# Mutating a nanobody against an Aureispira peroxiredoxin

The surface this nanobody covers runs from one face of a helix across neighbouring loops and strands, mixing exposed hydrophobic side chains with acidic and polar ones. It belongs to a thioredoxin-dependent peroxiredoxin from Aureispira. All structures here, and all judgments about whether binding rises, falls or holds, come from computation rather than measurement.

Target sequence: MEIGDQLPAFSLRNQNNELITSQDWIGSPVVIYFYPSDYTRICTAQACSFRNRFNDFESLDVRIIGISHNSVASHRKFATEYQLPFDILSDEKDEVRQLFAVPKGVFGLLSGRVTYIFDAKGKLIKHYQADFKAKEHIVKALDVVKTLI

Starting nanobody: QVQLVESGGGLVQAGGSLKVSCAASGRTFSLPAMAWFRQAPGKEREFVSGIRLSEKTEYADSVKGRFTISRDNTKNTVSLQMDSLKPEDTAVYYCAATLTWRGRRDLRGKYDYWGQGTQVTVSS

Co-folded model of the target and the binder:
């Protein structure tokens, strides 16, 4: 995806098996982060960093969405254990990851760790890839959303 | 997992004040949204007030200016200060909470957990 692209239309189930539809996000900024898998050290650190800064996003009316290939059941355990206050969506067939054309990780070792920030009109305004810098994804996202007022 | 326990209900004369509180247990991180609903005999449960983690608030029109919602994020506690009480405020008051925030501010929506309620009775 490139800057200025429209938020793709899709539906995936969250950790509570509720159908979440991307078109419902129009009207507020959204931070969508793709991560390789639940429970890995870096994926856990990233999810916890978004949780720890959740109030900063929530006070700006910014939605946080996580997406990985893990099942609904895996996401439920992961979100319950780490008390994640945002939806994590199950993309078991990687269909939404492909829809975003999410780049592969370094040397093809990971599915790629990329954060996308869309404005309230659903336009992509920033993307950030770093496979091993979990907290940097949160810092970059906050820097961008603060400019949206 | 999350348990909500209301307290502070009771009997009060019209024009009086009462504070109800709700404590959440079973969670170490702050709940994204907490709210109060009420149900009078023979009526449907209705929204009273809600508060987000950022402390942004919403009130039903019938209680604006008389009720004040607040929260203590370190204790996961929500309180409702009820002033200028009227007999029509008589109801069971329920605490509600959600585990997730989806970027929408609709505090009148669906909640994941509910308390057992506390009775508030306003005599004329």
């Amino acid at each position: 995806m490139e800057i200025g692209d429209q938020l793709p239309a899709f539906s995936l189930r969250n950790q509570n098996n509720e159908l979440i539809t991307s078109q419902d996000w129009i009207g507020s900024p959204v931070v969508i982060y793709f991560y390789p898998s639940d429970y890995t050290r870096i994926c856990t650190a990233q999810a916890c960093s978004f949780r720890n800064r959740f109030n900063d996003f929530e006070s700006l009316d910014v939605r946080i969405i996580g997406i990985s290939h893990n099942s609904v059941a895996s996401h439920r355990k992961f979100a319950t254990e780490y008390q994640l206050p945002f939806d994590i969506l199950s993309d078991e067939k990687d269909e939404v990851r492909q829809l975003f054309a999410v780049p592969k990780g370094v040397f093809g070792l990971l599915s790629g760790r990329v954060t996308y920030i869309f404005d309230a009109k659903g336009k992509l305004i920033k993307h950030y890839q770093a496979d091993f810098k979990a907290k940097e994804h949160i810092v970059k996202a906050l820097d961008v959303v603060k400019t949206l007022i | 997992q999350v348990q909500l326990v209301e307290s502070g209900g009771g009997l009060v004369q019209a024009g009086g004040s009462l504070k109800v509180s709700c404590a959440a247990s079973g969670r170490t991180f702050s709940l994204p949204a907490m709210a109060w609903f009420r149900q009078a005999p023979g009526k449907e449960r209705e929204f009273v007030s809600g508060i987000r983690l950022s402390e942004k608030t919403e009130y039903a029109d019938s209680v604006k200016g008389r009720f004040t919602i607040s929260r203590d994020n370190t204790k996961n506690t929500v309180s409702l200060q009820m002033d200028s009480l009227k007999p029509e405020d008589t109801a069971v008051y329920y605490c509600a909470a959600t585990l997730t925030w989806r970027g929408r501010r609709d505090l009148r929506g669906k909640y994941d957990y509910w308390g057992q309620g506390t009775q508030v009775t306003v005599s004329s």

Numbering is sequential along each chain, with no antibody scheme applied. Every mutation is in the binder, and each trial is made on, and compared with, the best design so far.

## Trial 1: Thr100Ile

Thr100, in CDR3, rests against Pro85 in a target loop. The prediction for Thr100Ile is an improvement, and it is carried forward.

Isoleucine contacts the target's Phe86 instead, while binder Arg102 loses its packing against target Asp87. A longer, fully nonpolar side chain probably suits this hydrophobic stretch better.

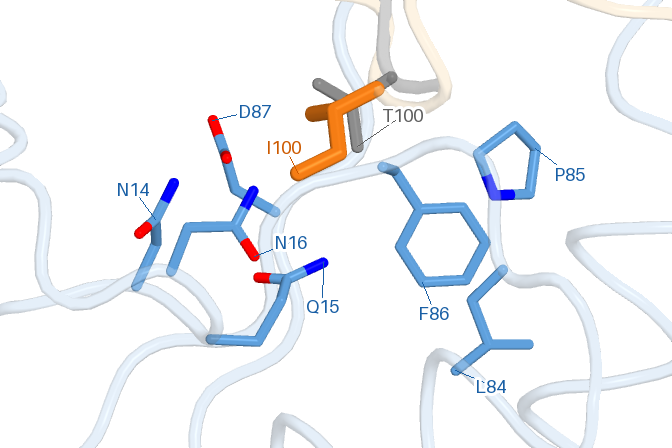
Thr100Ile near target Pro85, Phe86 and Asp87, with the old side chain gray, the new one orange and target residues blue. These views use one predicted model apiece and draw its polar contacts as dashes; the description keeps to bonds found in a majority of the models.

## Trial 2: Arg27Gly

Arg27, in CDR1, lies against the target's Gln83 and hydrogen bonds to its backbone. Predicted engagement of the target wanes sharply with Arg27Gly, so arginine stays.

The variant has no reliable modelled placement. Glycine removes the side chain and loosens the backbone, and either could unsettle CDR1.

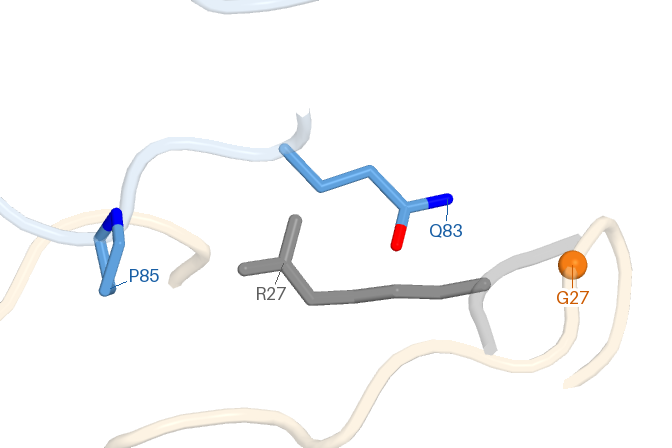
Arg27Gly beside target Gln83 and Pro85.

## Trial 3: Ile100Val

Here Ile100Val shortens the side chain that touches the target's Phe86. Predicted binding is diminished, and isoleucine is kept.

Valine touches both Pro85 and Phe86 on the target, and binder Arg102 settles against target Asp87 again, so more contacts need not mean a better design. Valine is about the size of threonine, which suggests that isoleucine's extra reach matters.

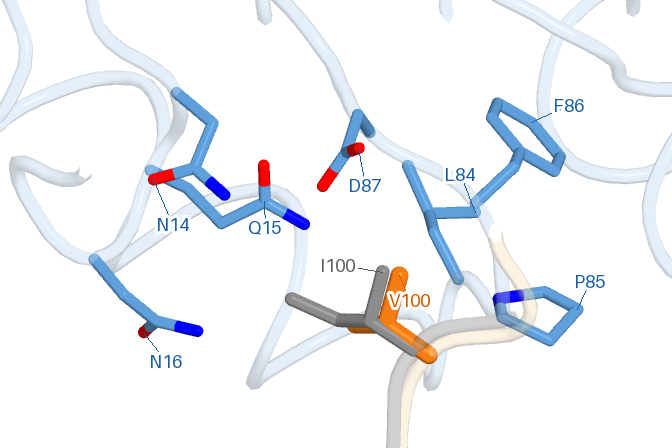
Ile100Val with target Gln15, Pro85, Phe86 and Asp87.

## Trial 4: Arg102Lys

Arg102, in CDR3, forms a salt bridge with the target's Glu18 and a hydrogen bond from its own backbone to the target's Arg63. Here's what Arg102Lys does: it raises predicted affinity, and it is adopted.

Lysine keeps both interactions, adds a salt bridge to target Asp87 and lies along target Arg63, despite their like charges. Binder Trp101 also reaches target Asp61, though binder Lys56 loses a hydrogen bond to target Ser59. The smaller charged tip may fit more easily between the two acids.

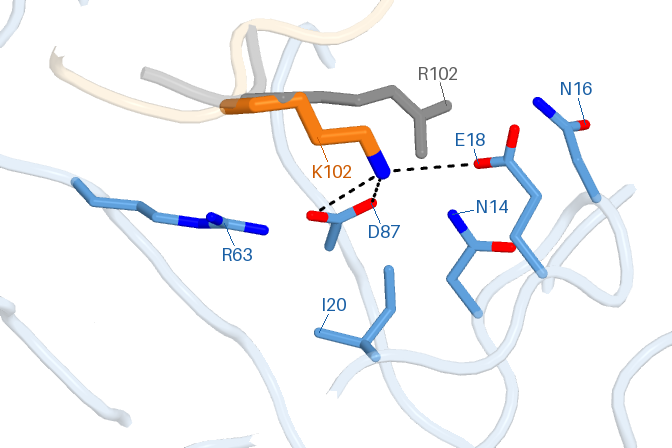
Arg102Lys among target Glu18, Arg63 and Asp87.

## Trial 5: Asp112Asn

Asp112, in CDR3, has no consistent contact with the target. Asp112Asn comes out as a neutral change in the prediction and is not kept.

Asparagine only grazes the target's Glu18, and binder Trp101 loses touch with target Asp61. The charge at 112 is probably too peripheral to matter much.

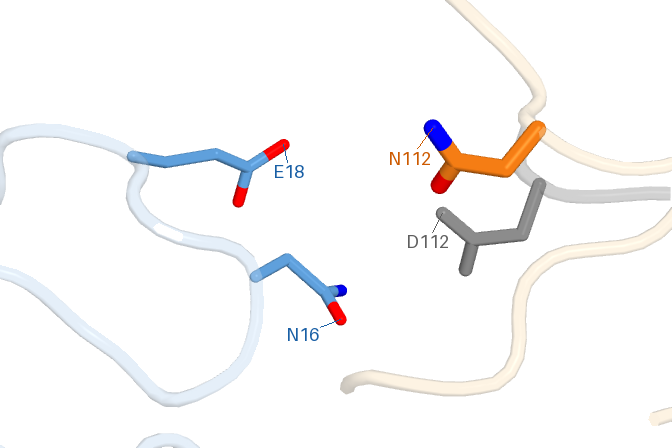
Asp112Asn near target Asn16 and Glu18.

## Trial 6: Trp101Asn

Trp101, in CDR3, spreads across the target's Phe54, Glu58, Asp61 and Val62, and makes a backbone-to-backbone hydrogen bond with its Pro85. Modelled engagement falls steeply with Trp101Asn, which is discarded.

Asparagine retains the backbone bond but touches only Phe54 of those four residues. A small polar side chain apparently cannot replace the broad surface that the indole ring buries.

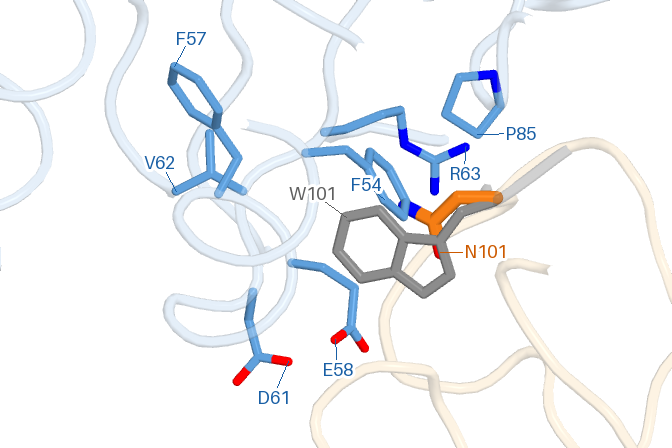
Trp101Asn with target Phe54, Glu58, Asp61, Val62 and Pro85.

## Trial 7: Leu53Pro + Arg104Pro

Leu53, in CDR2, sits against Phe54 and Asn55 on the target helix, while Arg104, in CDR3, only brushes the target's Ser28 and Asp61. Predicted binding is enhanced by the pair, and both are carried forward.

Pro53 contacts target Glu58, and Pro104 nestles against target Ser28 and Asp61. Binder Ser30 gains a hydrogen bond to target Asn55, while binder Arg27 loses its bond to target Gln83. The prolines may stiffen their loops in useful shapes, but their contributions cannot be separated.

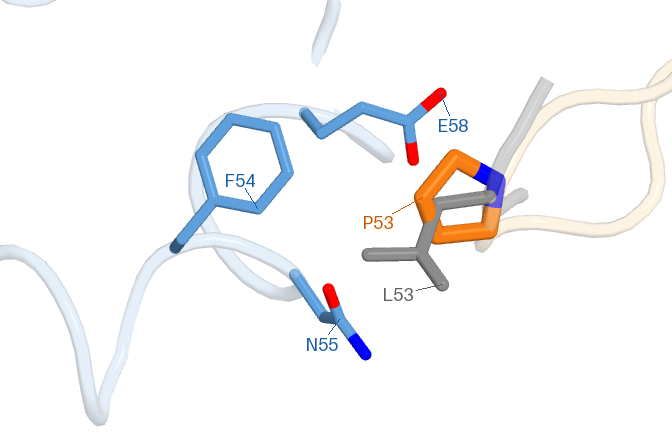
Leu53Pro beside target Phe54, Asn55 and Glu58.

## Trial 8: Ser30Tyr + Arg52Lys + Pro104Asn

Ser30, in CDR1, hydrogen bonds to the target's Asn55, and Pro104 rests on its Ser28 and Asp61. Arg52, in CDR2, forms salt bridges with target Glu58 and Asp61, also lying along Glu58 and bonding to its backbone. Together the three mutations lower predicted affinity greatly, and none is kept.

No dependable complex emerges, so there are no new contacts to interpret. All three CDRs change at once, and no single mutation can be blamed.

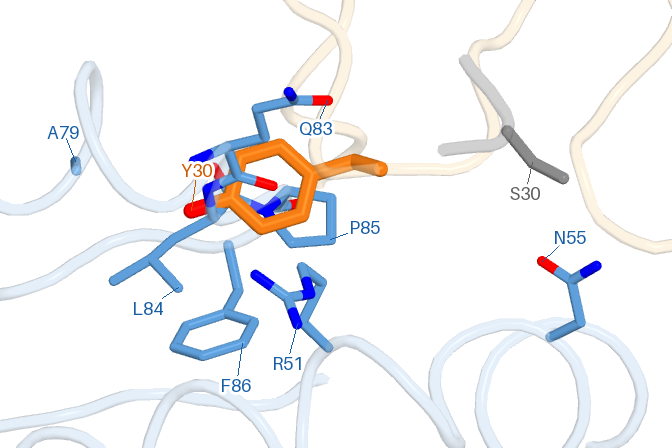
Ser30Tyr, laid onto the earlier design's pose, near target Arg51, Asn55 and Gln83.

## Trial 9: Ser30Arg + Trp101Tyr

Ser30 has its hydrogen bond to the target's Asn55, and Trp101 spans the target from Phe54 to Val62. The computed result for this pair is a setback, and both are dropped.

Arg30 touches target Asn55 without that bond. Tyr101 keeps target Phe54, Glu58 and the Pro85 backbone bond, but misses Asp61 and Val62. Either loss could outweigh binder Arg27 regaining its bond to target Gln83.

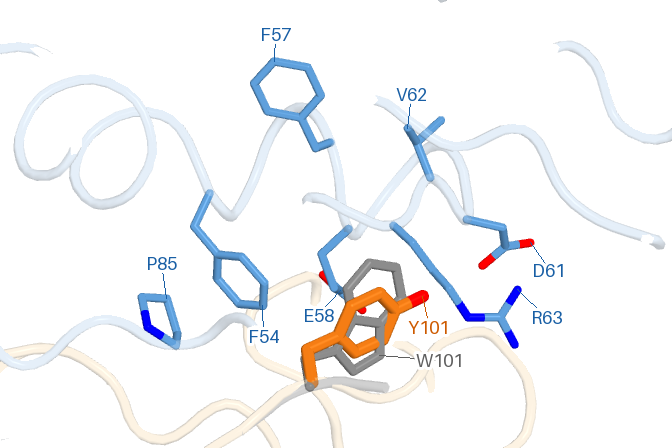
Trp101Tyr with target Phe54, Glu58, Asp61 and Val62.

## Trial 10: Ser54Asn + Lys56Leu + Pro104Arg

In CDR2, Ser54 hydrogen bonds to the target's Glu58 through both backbone and side chain, and touches its Ser59. Lys56 bonds to the backbone of target Ser59 and pairs with target Asp61, which Pro104 also touches along with target Ser28. Predicted engagement weakens greatly, and the set is rejected.

Asn54 hardly reaches the helix, and Leu56 makes no lasting contact. Arg104 gains a salt bridge to target Asp61 and a hydrogen bond to the backbone of target Gly27. The dismantled CDR2 network is a plausible cause, though it is not isolated here.

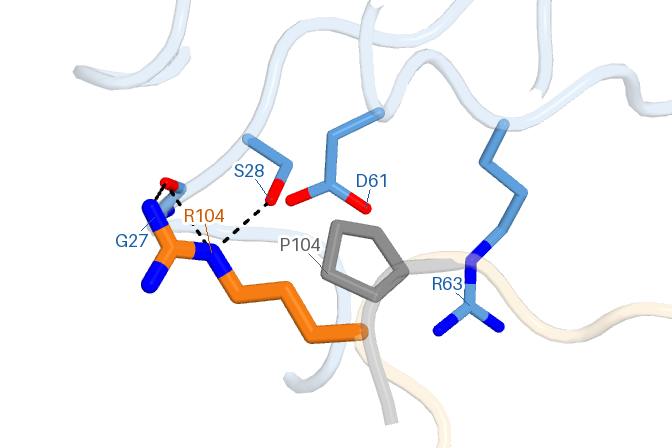
Pro104Arg near target Gly27, Ser28 and Asp61.

## Trial 11: Trp101Phe + Gly103Tyr

Here Trp101, with its broad footprint around the target's Phe54 and Glu58, changes alongside Gly103, which just skims the target's Arg63. Modelled binding is strongly diminished, so neither is retained.

Phe101 misses target Asp61 and Val62. Tyr103 leans on target Arg63, but binder Lys102 loses its backbone bond to that residue and binder Pro104 leaves target Ser28. The smaller ring at 101, a loop distorted by replacing glycine, or both could be responsible.

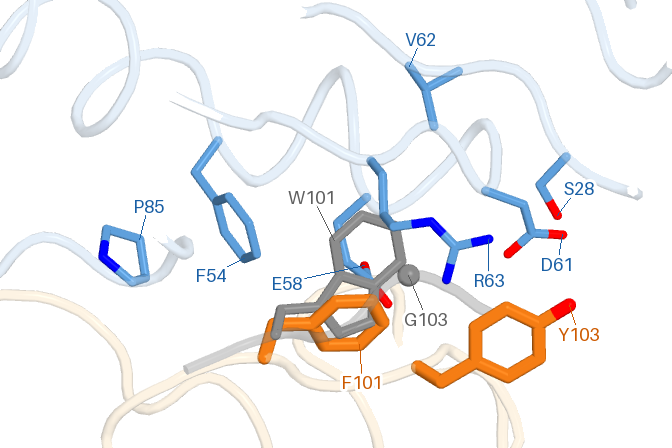
Trp101Phe + Gly103Tyr with target Phe54, Glu58, Asp61 and Arg63.

## Trial 12: Phe29Thr + Ile100Leu + Trp101Lys

Phe29, in CDR1, contacts the target's Arg51 and Gln83, with a backbone hydrogen bond to the latter. Ile100 by now touches target Gln15, Phe86 and Asp87, and Trp101 covers the patch around target Phe54. This combination cuts predicted affinity sharply and is set aside.

The variant cannot be placed on the target with confidence. Removing two aromatic rings probably costs much of the buried surface, and the result says little about leucine itself.

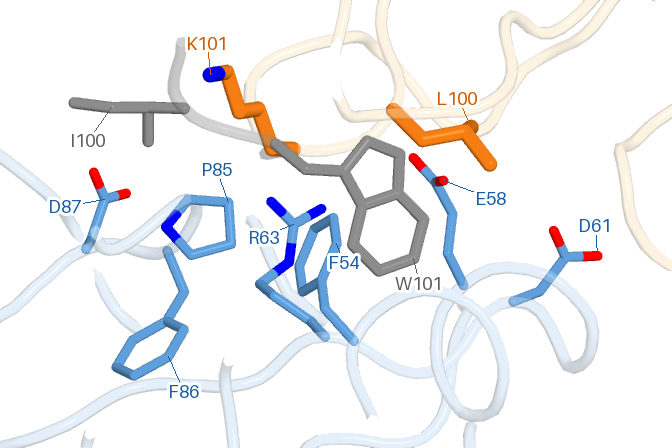
Trp101Lys + Ile100Leu near target Phe54, Glu58, Pro85 and Phe86.

## Trial 13: Arg52Ile

Arg52 pairs with the target's Glu58 and Asp61 and hydrogen bonds to the Glu58 backbone. The prediction for Arg52Ile is a large setback, so the best design so far stands.

Isoleucine keeps only nonpolar contact with target Glu58. Binder Ser30 loses its bond to target Asn55, while binder Arg27 regains one to target Gln83. The lost polar interactions may contribute, but so may a short, branched shape, so this does not show that charge is required.

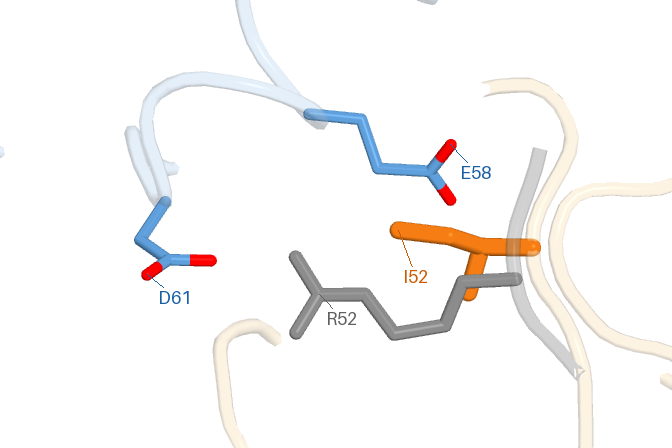
Arg52Ile beside target Glu58 and Asp61.

## Trial 14: Glu55Gly

Glu55, in CDR2, makes no persistent contact with the target. Predicted engagement remains about the same with Glu55Gly, and the mutation is not adopted here.

Glycine makes no steady contact either, and binder Ser30 loses its hydrogen bond to target Asn55. Neither that bond nor the glutamate seems to contribute much.

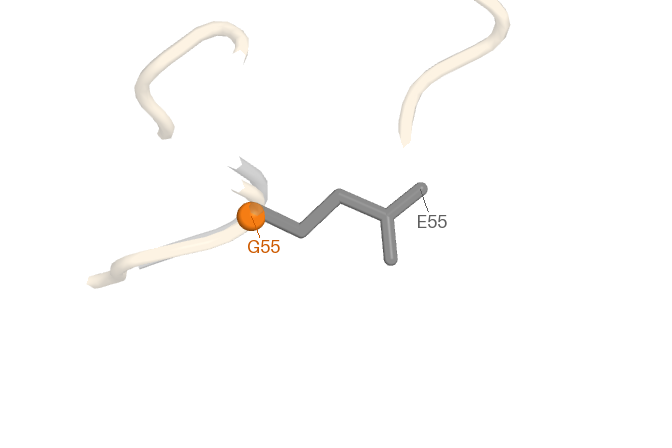
Glu55Gly, with no target residue close enough to be drawn.

## Trial 15: Arg52Tyr + Glu55Gly + Leu99Val

Arg52 has its salt bridges to the target's Glu58 and Asp61, Glu55 stays clear of the target, and Leu99, in CDR3, lightly touches target Leu84 and Pro85. Predicted binding is enhanced, and all three are carried forward.

Tyr52 lies against target Glu58 without salt bridges, Gly55 stays clear, and Val99 remains marginal. Binder Arg27 recovers its bond to target Gln83 and binder Lys56 rests on target Ser59, while the binder's Ser30 bond and some Lys102 packing are lost.

Position 52 evidently need not be charged in this setting, and a flat ring may cover the glutamate better than isoleucine does. Still, the contacts do not clearly explain the gain. Glu55Gly is neutral alone, and the other two mutations are not isolated.

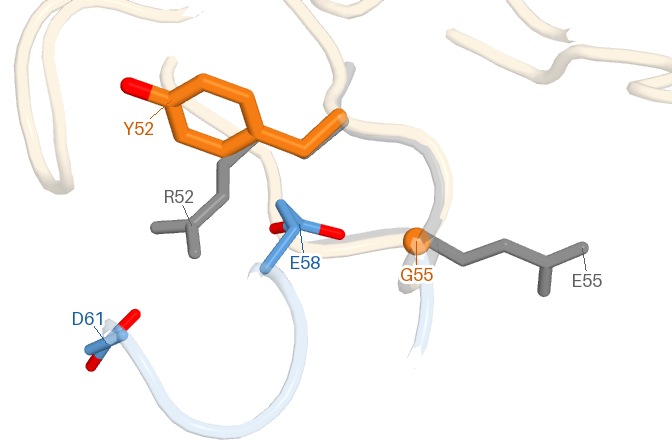
Arg52Tyr + Glu55Gly near target Glu58 and Asp61.

## Trial 16: Phe29Gly + Ser30Glu + Pro53Val

Phe29 lies against the target's Arg51 and Gln83, Ser30 now only grazes its Asn55, and Pro53 touches its Asn55 and Glu58. These mutations lower predicted affinity and are not kept.

Gly29 retains only the backbone bond to target Gln83, Glu30 stays peripheral, and Val53 adds contact with target Phe54. Binder Lys56 gains a salt bridge to target Glu58, but the binder's Thr28 and Lys102 each lose a backbone bond. Losing the ring at 29 is one likely cost among several.

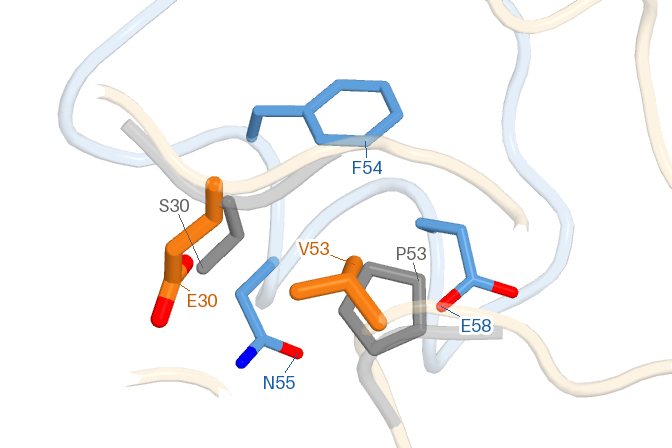
Pro53Val + Ser30Glu beside target Phe54, Asn55 and Glu58.

## Trial 17: Ser54Phe

The binder's Ser54 hydrogen bonds to target Glu58 and sits against target Ser59. Ser54Phe is computed to be a major setback, and serine stays.

No trustworthy binding arrangement is found. Phenylalanine lacks the hydroxyl and is probably too bulky so close to the helix, which fits the lost contacts seen with asparagine.

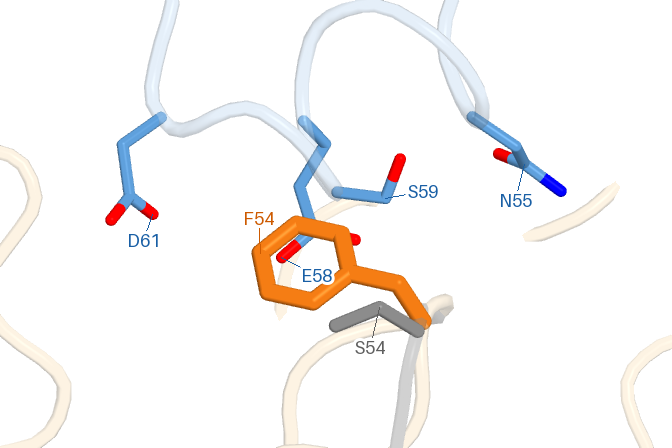
Ser54Phe, laid onto the earlier design's pose, near target Asn55, Glu58 and Ser59.

## Trial 18: Lys56Arg

Lys56 hydrogen bonds to the backbones of the target's Glu58 and Ser59, rests on Ser59 and forms a salt bridge with its Asp61. Predicted engagement drops steeply with Lys56Arg, so lysine is retained.

Arginine pairs with both target acids and keeps the Glu58 backbone bond, but loses Ser59 entirely. Lysine's compact tip may fit the end of the helix better, although the contacts hardly explain so large a drop.

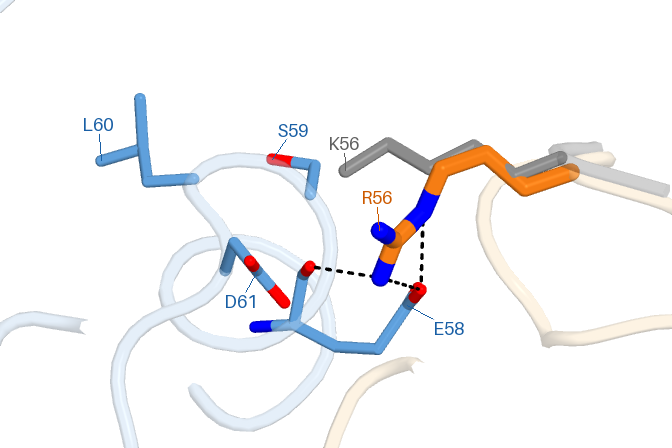
Lys56Arg with target Glu58, Ser59 and Asp61.

## The best design overall

The best design comes from trial 15 and carries Arg52Tyr + Leu53Pro + Glu55Gly + Leu99Val + Thr100Ile + Arg102Lys + Arg104Pro. Its interface is confidently modelled, and it is predicted to bind far better than the starting nanobody.

Final sequence: QVQLVESGGGLVQAGGSLKVSCAASGRTFSLPAMAWFRQAPGKEREFVSGIYPSGKTEYADSVKGRFTISRDNTKNTVSLQMDSLKPEDTAVYYCAATVIWKGPRDLRGKYDYWGQGTQVTVSS

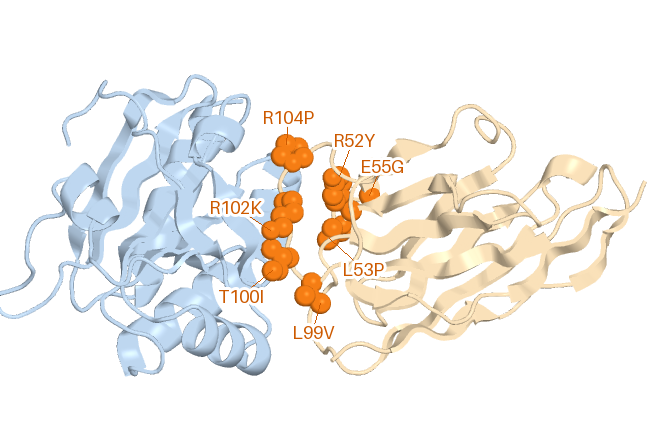
The whole final complex, with the target pale blue, the binder pale orange and side chains that differ from the start as orange spheres.

## What this target wants from a binder

In CDR3, the predictions favor tryptophan at 101 to span the target's Phe54, Glu58, Asp61 and Val62. They prefer isoleucine at 100 against target Phe86, and lysine at 102 between target Glu18 and Asp87.

In CDR2, they favor a small serine at 54 bonding to target Glu58, and lysine at 56 reaching target Ser59 and Asp61. In CDR1, the binder's Arg27, Thr28 and Phe29 surround target Gln83, with the clearest evidence for Arg27. Tyrosine at 52 and prolines at 53 and 104 are supported only within combinations, while binder positions 55 and 112 appear tolerant.

The predictions argue against smaller side chains at 100 and 101, glycine at 27, isoleucine at 52 and bulk at 54. They also warn against treating lysine and arginine as interchangeable, since lysine is favored at both 56 and 102, and an extra salt bridge does not guarantee a better design.